# Heavy and light chain edits against a BrnT family toxin

The target was a BrnT family toxin, and the binder was an antibody Fv with one heavy and one light variable domain. Every structure here was modelled, and every statement about binding is a computational prediction, not a measurement. Residues are numbered sequentially along each chain as shown.

Target: MNDYEWDESKRLSNVAKHRIDFAAVNEFEWETAHAEESDRYGEIRYAATGYIGSRLHRVIYTIRGDRKRIISIRKASPREMREYAQA

Starting design: VH: QVQLVESGGGVVQPGRSLRLSCAASGFTFSKYAMHWVRQAPGKGLEWVAIILYNGNKKYYADSVKGRFTISRDNSKNTLHLQMNSLRAEDTAIYYCARPKHNDPVDHLKFVLGVWGQGTTVTVSS VL: QSVLTQPPSVSEAPRQRVTISCSGSSSNIGSNRINWYQQFPGKAPKLLIYYDNQRPSGVSDRFSGSKSGTSASLAISGLQSEDEAYYYCAAYDSSSNTGVFGGGTKLTVL

Here is the predicted structure of the unmutated complex.
């Protein structure tokens, strides 16, 4: 079960900056994603590289209860694509 | 209500086979990696195997590699453990377990939030 | 025997505080979050602490976890007779891609 939540202002900022609506996370392929803990003070953050459609994307999120709180979504960088391929 | 129910335990002779099943309900089974964990009489917990979401990746403890096969049927919400070449040291209660979160992060997959009641396997002459 | 090392037993008087230690290596506790399970006799284990120090809903704040380097501790304050159980630490081990458990600690409330 992949329930999502987000801050509306962060969703709008992500659209302006990356041209990606957080709703796209509903199509993110978690099954084949490679995710890692991204160390931040306070709430633990995670970074996942995985497919939305035919393109690799990078999703930054936290976990609150049983839901993922989405912080940002963008297309994966060349480095992140190489790291995904090596896994 | 999230629930896991194991079955298929019994008493068998060394060298024989047994197949365990775990029926899952109350959650989207295909979204979760699934685990088997066992506990020998009077002993601690021992992790046995994990199978990822669609069954494409499986990992085993060294003590069971080559003898046990974990599998899942997502259309029937069932998890299985095929146990071949059973030995006395395989005698244990076998638990089916689900992670608390449906997330690909390795340590999140090993946070076991849901457990069945277990099914007992006894391997003796 | 167990990949993670725990004392076999600990005991303490009611209303006091007890700690249960767990020792591992860089490939498990040193690199990954640690979890704790509570198991009453004849029952399945129950997740007690996850992510080093997080409590699932329904777990009393008398239970707390901490981690330093390759060692972790479970603390139980205000001990009650219903806390008598076995306690297991657990972690993912990145060198083997497996889960590992401690050998378990029996808590006796005197």
């Amino acid at each position: 079960m992949n329930d999502y939540e987000w801050d509306e202002s962060k969703r709008l900022s992500n659209v302006a900056k990356h041209r990606i609506d957080f709703a796209a996370v509903n199509e993110f392929e978690w099954e084949t994603a490679h995710a890692e803990e991204s160390d931040r003070y306070g709430e633990i953050r995670y970074a996942a590289t995985g497919y939305i459609g035919s393109r690799l994307h990078r999703v930054i999120y936290t976990i609150r209860g049983d839901r993922k709180r989405i912080i940002s979504i963008r297309k994966a960088s060349p480095r992140e694509m190489r790291e995904y391929a090596q896994a | 209500q999230v629930q896991l129910v194991e079955s298929g335990g019994g008493v068998v002779q060394p060298g024989r086979s047994l197949r365990l099943s775990c029926a899952a309900s109350g959650f989207t089974f295909s979204k979760y990696a699934m685990h088997w964990v066992r506990q020998a009489p009077g002993k601690g917990l021992e992790w046995v195997a994990i199978i990822l979401y669609n069954g494409n990746k499986k990992y085993y403890a060294d003590s069971v590699k080559g003898r046990f096969t974990i599998s899942r049927d997502n259309s029937k919400n069932t998890l299985h453990l095929q146990m071949n070449s059973l030995r006395a040291e395989d005698t244990a209660i076998y638990y089916c377990a689900r992670p608390k979160h449906n997330d690909p992060v390795d340590h999140l997959k090993f946070v076991l939030g849901v457990w069945g009641q277990g099914t007992t396997v006894t391997v003796s002459s | 025997q167990s990949v993670l090392t725990q004392p076999p037993s600990v005991s303490e008087a009611p209303r006091q505080r007890v700690t249960i230690s767990c020792s591992g290596s860089s490939s498990n506790i040193g690199s990954n979050r640690i979890n704790w399970y509570q198991q009453f006799p004849g029952k399945a284990p129950k997740l007690l602490i996850y992510y080093d120090n997080q409590r699932p809903s329904g777990v009393s704040d008398r239970f707390s976890g901490s981690k330093s380097g390759t060692s972790a501790s479970l603390a139980i304050s205000g001990l009650q007779s219903e806390d008598e159980a076995y306690y297991y630490c657990a972690a993912y081990d990145s060198s083997s891609n497996t889960g590992v458990f401690g050998g378990g600690t029996k808590l006796t409330v005197l």

In the starting model, the third heavy loop supplied most of the interface. Heavy K100 paired with target D66, and heavy D103 with target K68. Heavy P104 and V105 covered a patch formed by target W30, A33, A35 and Y46. Heavy Y53 and N54 met target E31. On the light chain, R33 formed a salt bridge with target E37, and Y51 lay against target I44. This design was the first reference.

## Heavy Y32F + heavy P104D

This was the heavy Y32F + heavy P104D candidate, and its predicted binding was far weaker than that of the reference. Y32, in the first heavy loop, had no steady target contact. P104, in the third, had rested on target W30 and A33. The candidate could not be placed reliably, so its new contacts are unknown. A likely factor was the charge D104 would bring to a largely nonpolar patch. The reference stayed.

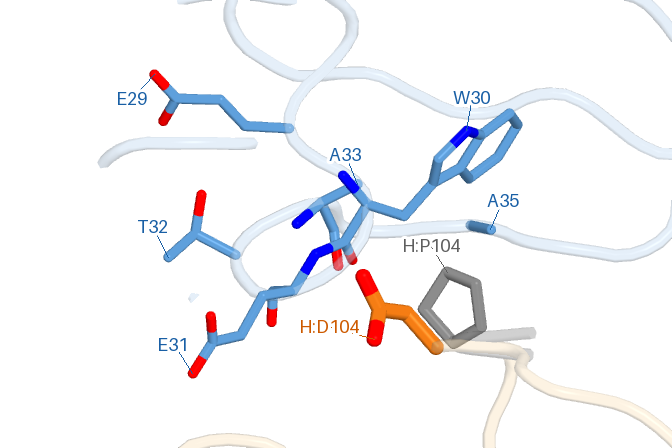
Heavy P104D laid onto the earlier pose, near target W30 and A33, with the old side chain gray, the new one orange and the target's residues blue. Here and below, any dashes link polar atoms that lie close in one sampled model; the text goes by what most predictions agree on, which may be fewer bonds.

## Heavy K31T + heavy V105M

Flagged heavy K31T + heavy V105M: probably much looser than the reference, by prediction. K31 had made no steady contact, whereas V105 had packed against target A35 and Y46. The model gave no trustworthy placement for the pair. Methionine is also nonpolar, so lost greasiness cannot be the explanation; its longer, more flexible side chain may have fitted poorly. The reference stayed.

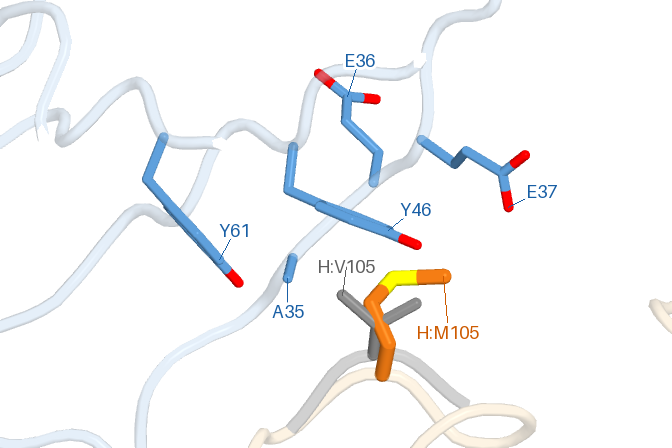
Heavy V105M near target A35 and Y46.

## Heavy V111L + light P56R

With heavy V111L + light P56R in place, the reference was predicted to be outperformed as a binder of the target. Neither position touched the target steadily, before or after: V111 sat late in the third heavy loop, P56 in the second light loop. The contacts therefore don't explain the gain, and the two edits cannot be separated. Both were carried forward in the new reference.

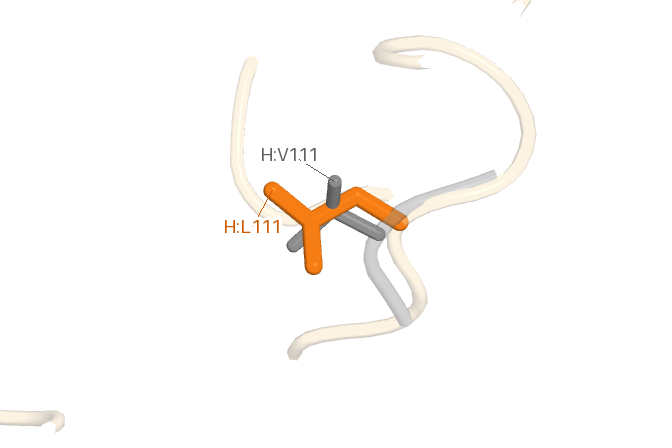
Heavy V111L, with no target residue close enough to be drawn.

## Heavy Y53H + heavy H101Y + light R33W

Honestly, the heavy Y53H + heavy H101Y + light R33W candidate looked like a large step backward in predicted binding. Y53 had packed on target E31, H101 on target I63, and light R33 had held a salt bridge with target E37. No dependable pose emerged for the replacements. Tryptophan carries no positive charge to answer E37, which may have contributed, though three edits moved together. The reference stayed.

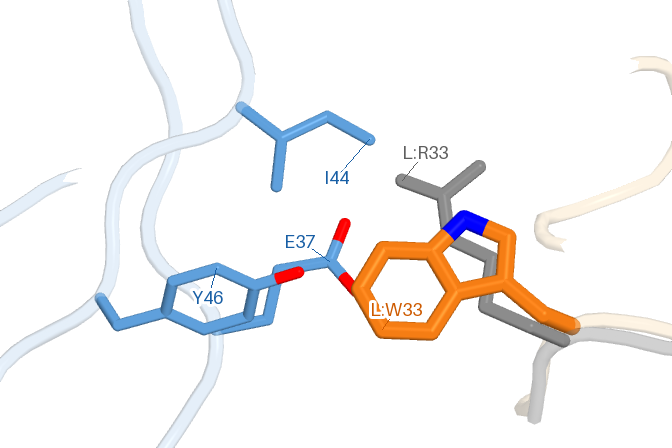
Light R33W laid onto the earlier pose, near target E37, I44 and Y46.

## Heavy N102P + heavy P104A + light R33D

Heavy N102P + heavy P104A + light R33D was strongly unfavorable for predicted binding. The backbone of N102 had hydrogen-bonded to target K68, P104 had covered target W30, A33 and A35, and light R33 had paired with target E37. The modelled complex was too uncertain to read. R33D would set an acid facing an acid, a plausible source of repulsion, but the shares of the three edits are unknown. The reference stayed.

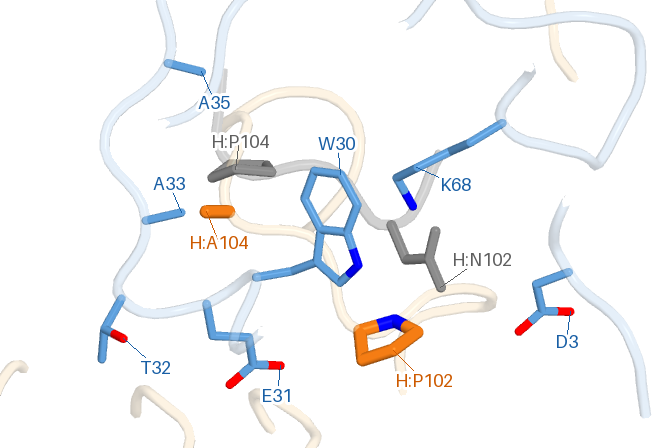
Heavy P104A and heavy N102P near target W30, A33, A35 and K68.

## Heavy D103Y + light R33M

Due to heavy D103Y + light R33M, the predicted interaction was badly undermined. D103 had hydrogen-bonded to target Y61 and formed a salt bridge with target K68, while light R33 had bridged to target E37. The new pose was not credible enough to show what replaced them. Both edits removed a charge that had faced its opposite, which probably hurt. The reference stayed.

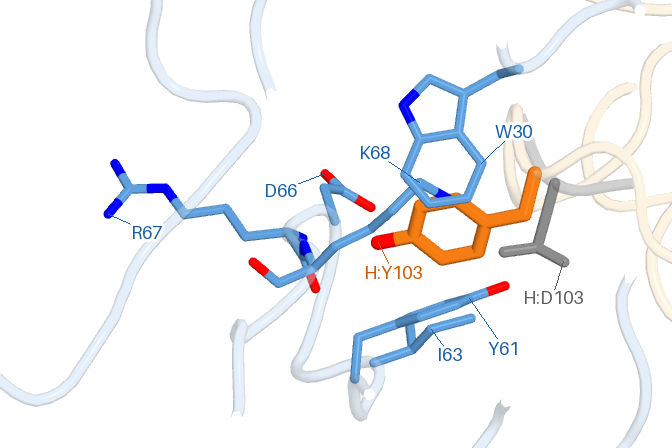
Heavy D103Y laid onto the earlier pose, near target Y61 and K68.

## Heavy H101F + light Y50N

This was the heavy H101F + light Y50N candidate, and its predicted binding was stronger than that of the reference. H101 had touched only target I63; F101 spread over target I63, D66, R67 and K68. Light Y50, in the framework beside the second loop, had been idle, but N50's side chain hydrogen-bonded to the backbone of target G65. Heavy K100 also gained a salt bridge with target D66, while heavy K31 lost one with target D3. The larger nonpolar contact of F101 and the new polar contact of N50 may both have helped. Both edits entered the new reference.

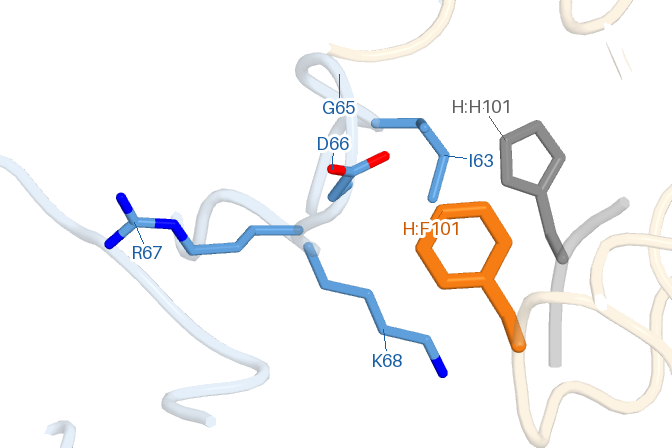
Heavy H101F near target I63, D66, R67 and K68.

## Heavy K100L + light N32R + light D52N

Flagged heavy K100L + light N32R + light D52N: probably tighter than the reference, by prediction. K100 gave up its salt bridge with target D66, though L100 still packed there. Light R32 and N52, in the first and second loops, made no steady contact, as before. Elsewhere, light R56 came to rest on target D66, light Y51 hydrogen-bonded to target Y46, and the backbone of heavy N102 reached target N2. R56's positive charge beside D66 may have offset the lost lysine. All three edits were carried forward as part of the new reference.

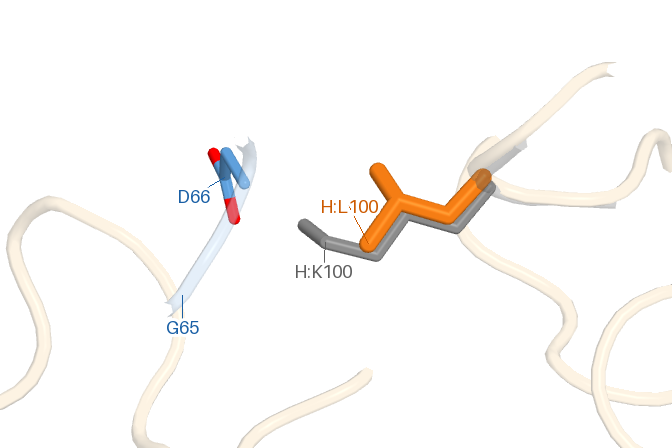
Heavy K100L near target G65 and D66.

## Heavy L100D + heavy P104T

With heavy L100D + heavy P104T in place, the reference was predicted to remain the better binder of the target by a wide margin. L100 had packed on target D66, and P104 on target W30 and A33. The candidate's own pose could not be trusted. D100 would bring a negative charge towards an acidic residue, a likely penalty, though P104T may have added its own. The reference stayed.

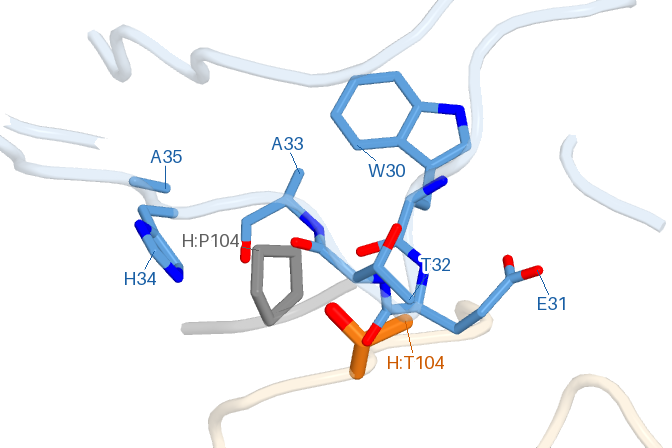
Heavy P104T laid onto the earlier pose, near target W30, A33 and A35.

## Light N50Q + light R56H

Honestly, the light N50Q + light R56H candidate looked like a plain step backward in predicted binding. Q50 kept the side-chain hydrogen bond to the backbone of target G65. R56 had packed on target D66 and formed a salt bridge with it; H56 only grazed it. The backbone hydrogen bond from light S57 to D66 went too, as did heavy N102's bond to target E31. The weakened charge pairing at 56 is the likelier cause, though not an isolated one. The reference stayed.

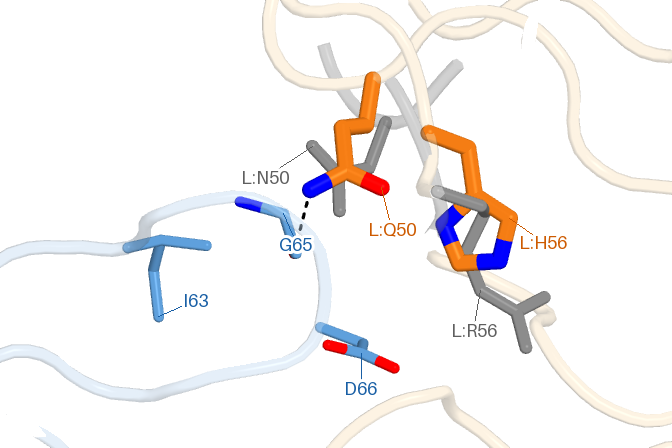
Light N50Q and light R56H near target I63, G65 and D66.

## Heavy F101G + heavy N102G + light Y51H

Heavy F101G + heavy N102G + light Y51H was strongly unfavorable for predicted binding. F101 had spanned target I63, D66, R67 and K68. N102 had hydrogen-bonded to target E31 and, through its backbone, to N2 and K68. Light Y51 had packed on target I44 and I63 and bonded to Y46. No reliable arrangement was found afterwards. Glycine has no side chain to replace the phenylalanine's broad contact, one probable loss among several. The reference stayed.

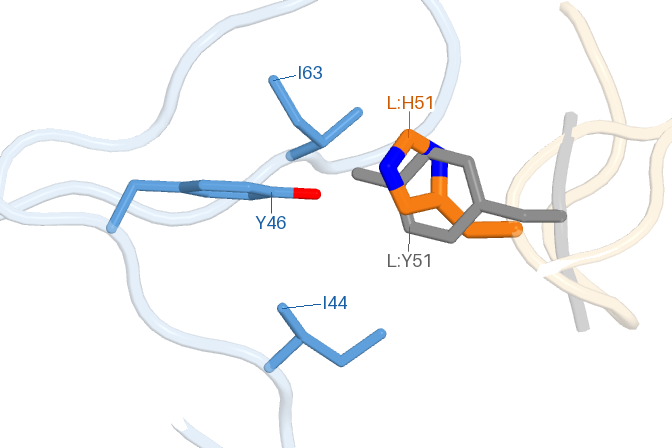
Light Y51H laid onto the earlier pose, near target I44, Y46 and I63.

## Heavy Y53G + heavy L100P + light R56P

Due to heavy Y53G + heavy L100P + light R56P, the predicted interaction was severely undermined. Y53 had packed on target E31 and T32; G53 kept only a backbone hydrogen bond to E31. P100 still packed on target D66, as did light P56, but R56's salt bridge there was gone. Heavy N102 also lost its bond to E31. The missing tyrosine ring and arginine charge are both reasonable suspects. The reference stayed.

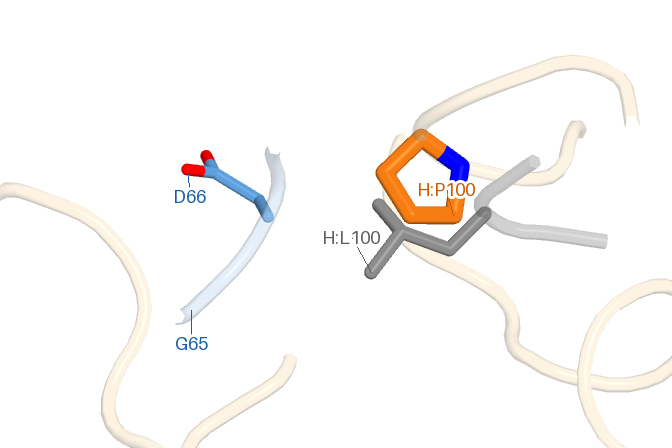
Heavy L100P near target G65 and D66.

## Heavy T28F + heavy F101D + heavy N102Q

This was the heavy T28F + heavy F101D + heavy N102Q candidate, and its predicted binding was far weaker than that of the reference. T28, in the first heavy loop, had packed on target M1. F101 had covered target I63, D66, R67 and K68, and N102 had bonded to target N2, E31 and K68. The resulting pose was too doubtful to interpret. Aspartate offers little nonpolar surface in place of the phenylalanine, which may have mattered. The reference stayed.

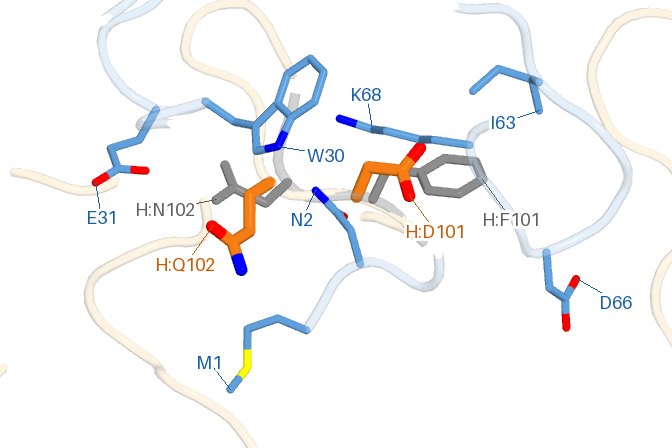
Heavy F101D and heavy N102Q laid onto the earlier pose, near target N2, E31, I63, D66 and K68.

## Heavy Y53R + heavy V105L + light R56N

Flagged heavy Y53R + heavy V105L + light R56N: probably much looser than the reference, by prediction. R53 gained a salt bridge with target E31, and L105 packed on target A35 as well as Y46. Light N56, however, gave up R56's contact and salt bridge with target D66, merely brushing G65. Heavy H107 stopped packing on Y46, and heavy L108 on I63. Losing the charge opposite D66 may have outweighed the gain at E31. The reference stayed.

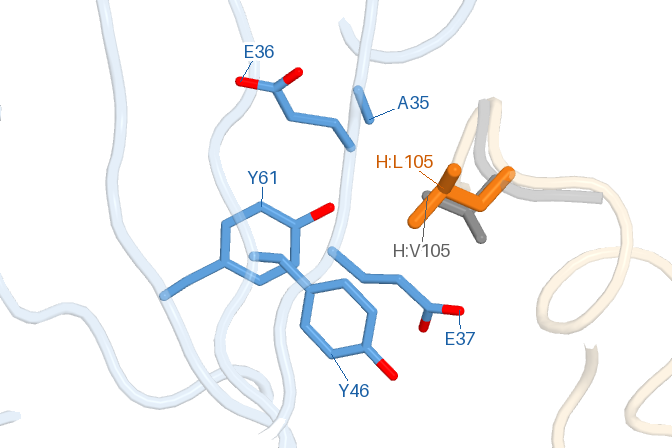
Heavy V105L near target A35 and Y46.

## Heavy Y53R + light Q54F

With heavy Y53R + light Q54F in place, the reference was predicted to be matched as a binder of the target, not surpassed. R53 still packed on target E31 and its side chain hydrogen-bonded to that residue's backbone, but contact with T32 ended. Light Q54, in the second loop, had only skimmed target I63, R64 and G65; F54 packed on R64. Modest gains and losses may have cancelled. The reference stayed.

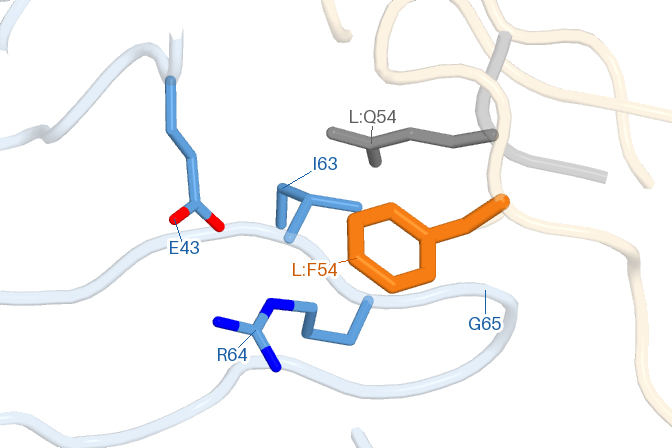
Light Q54F near target I63, R64 and G65.

## Heavy T28N + heavy F101Y + heavy L108H

Honestly, the heavy T28N + heavy F101Y + heavy L108H candidate looked like a large step backward in predicted binding. N28 lost T28's contact with target M1. Y101 kept only target I63 from F101's wider footprint. H108 hydrogen-bonded to target Y46 but no longer packed on I63. The whole pose shifted, and heavy N102 lost its bonds to target N2 and E31. Swapping nonpolar L108 for a polar histidine may have contributed, but the shift blurs any single cause. The reference stayed.

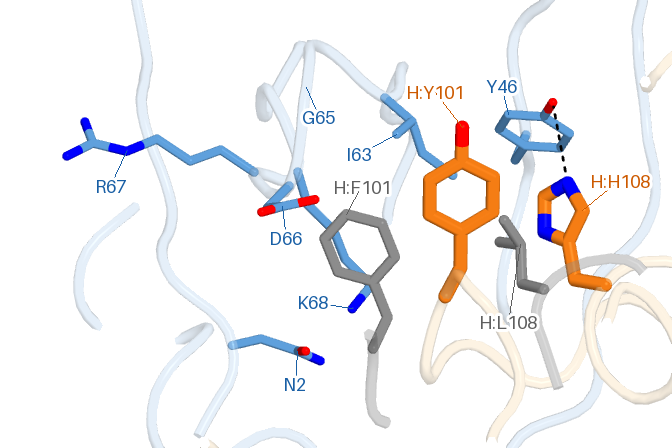
Heavy F101Y and heavy L108H near target Y46, I63, D66, R67 and K68.

## Heavy D103Y + heavy V105Y + light Q54V

Heavy D103Y + heavy V105Y + light Q54V was strongly unfavorable for predicted binding. D103 had bonded to target Y61 and paired with target K68, V105 had packed on target Y46, and light Q54 had made only glancing contact. The candidate settled into no dependable pose. Tyrosine cannot supply aspartate's negative charge opposite K68, a probable part of the loss. The reference stayed.

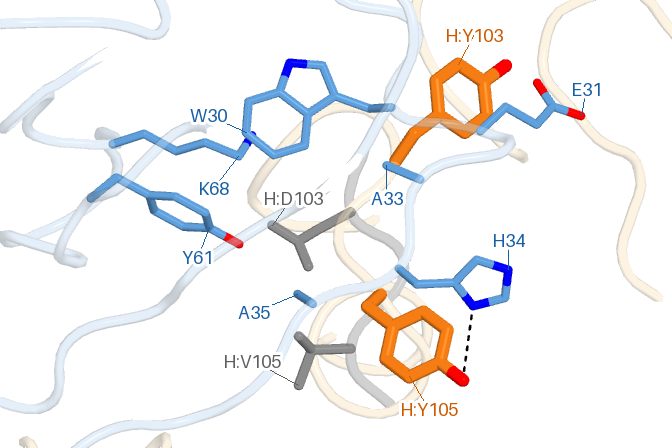
Heavy D103Y and heavy V105Y near target A35, Y61 and K68.

## The best design

The overall best was the candidate that introduced heavy K100L + light N32R + light D52N, on top of heavy V111L + light P56R and heavy H101F + light Y50N. Its binding was predicted to be far stronger than the starting design's, and its modelled interface was confident.

Final design: VH: QVQLVESGGGVVQPGRSLRLSCAASGFTFSKYAMHWVRQAPGKGLEWVAIILYNGNKKYYADSVKGRFTISRDNSKNTLHLQMNSLRAEDTAIYYCARPLFNDPVDHLKFLLGVWGQGTTVTVSS VL: QSVLTQPPSVSEAPRQRVTISCSGSSSNIGSRRINWYQQFPGKAPKLLINYNNQRRSGVSDRFSGSKSGTSASLAISGLQSEDEAYYYCAAYDSSSNTGVFGGGTKLTVL

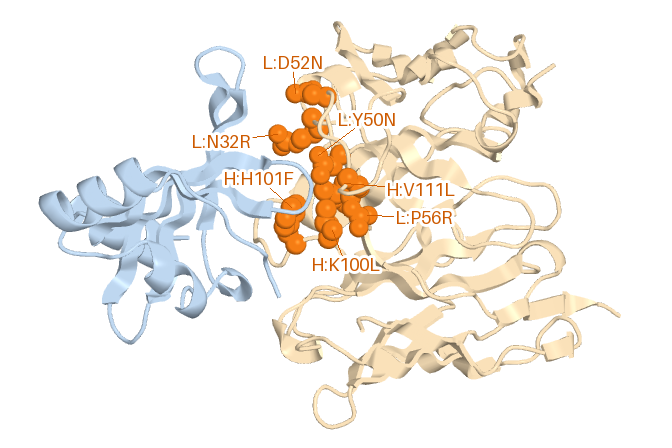
The whole final complex, with the target pale blue, the binder pale orange and the side chains that differ from the start shown as orange spheres.

## What this target wants from a binder

The predictions favored a third heavy loop that mixes nonpolar contact with one well-placed acid. At heavy 101, phenylalanine suited the stretch from target I63 to K68; tyrosine, glycine and aspartate there all appeared in losing combinations. Heavy D103 is best kept, since it answers target K68 and both candidates with tyrosine there fell far behind. Heavy P104 and V105 are also best left alone: every replacement tried sat in a much weaker candidate, even nonpolar ones, though always alongside other edits. The same caution covers heavy N102.

Target D66 favored a positive charge from light R56; histidine, proline and asparagine each lost that salt bridge in weaker candidates. With R56 present, leucine served at heavy 100, while aspartate there is best avoided. Light R33 should keep its positive charge opposite target E37. Light N50 offers a useful polar contact with G65, and light Y51 is a sensible aromatic to retain.

Heavy 53 looked more forgiving: arginine was tolerated alongside light Q54F, though glycine and histidine appeared in losing groups. Because most edits came in combinations, these remain leanings to test one at a time.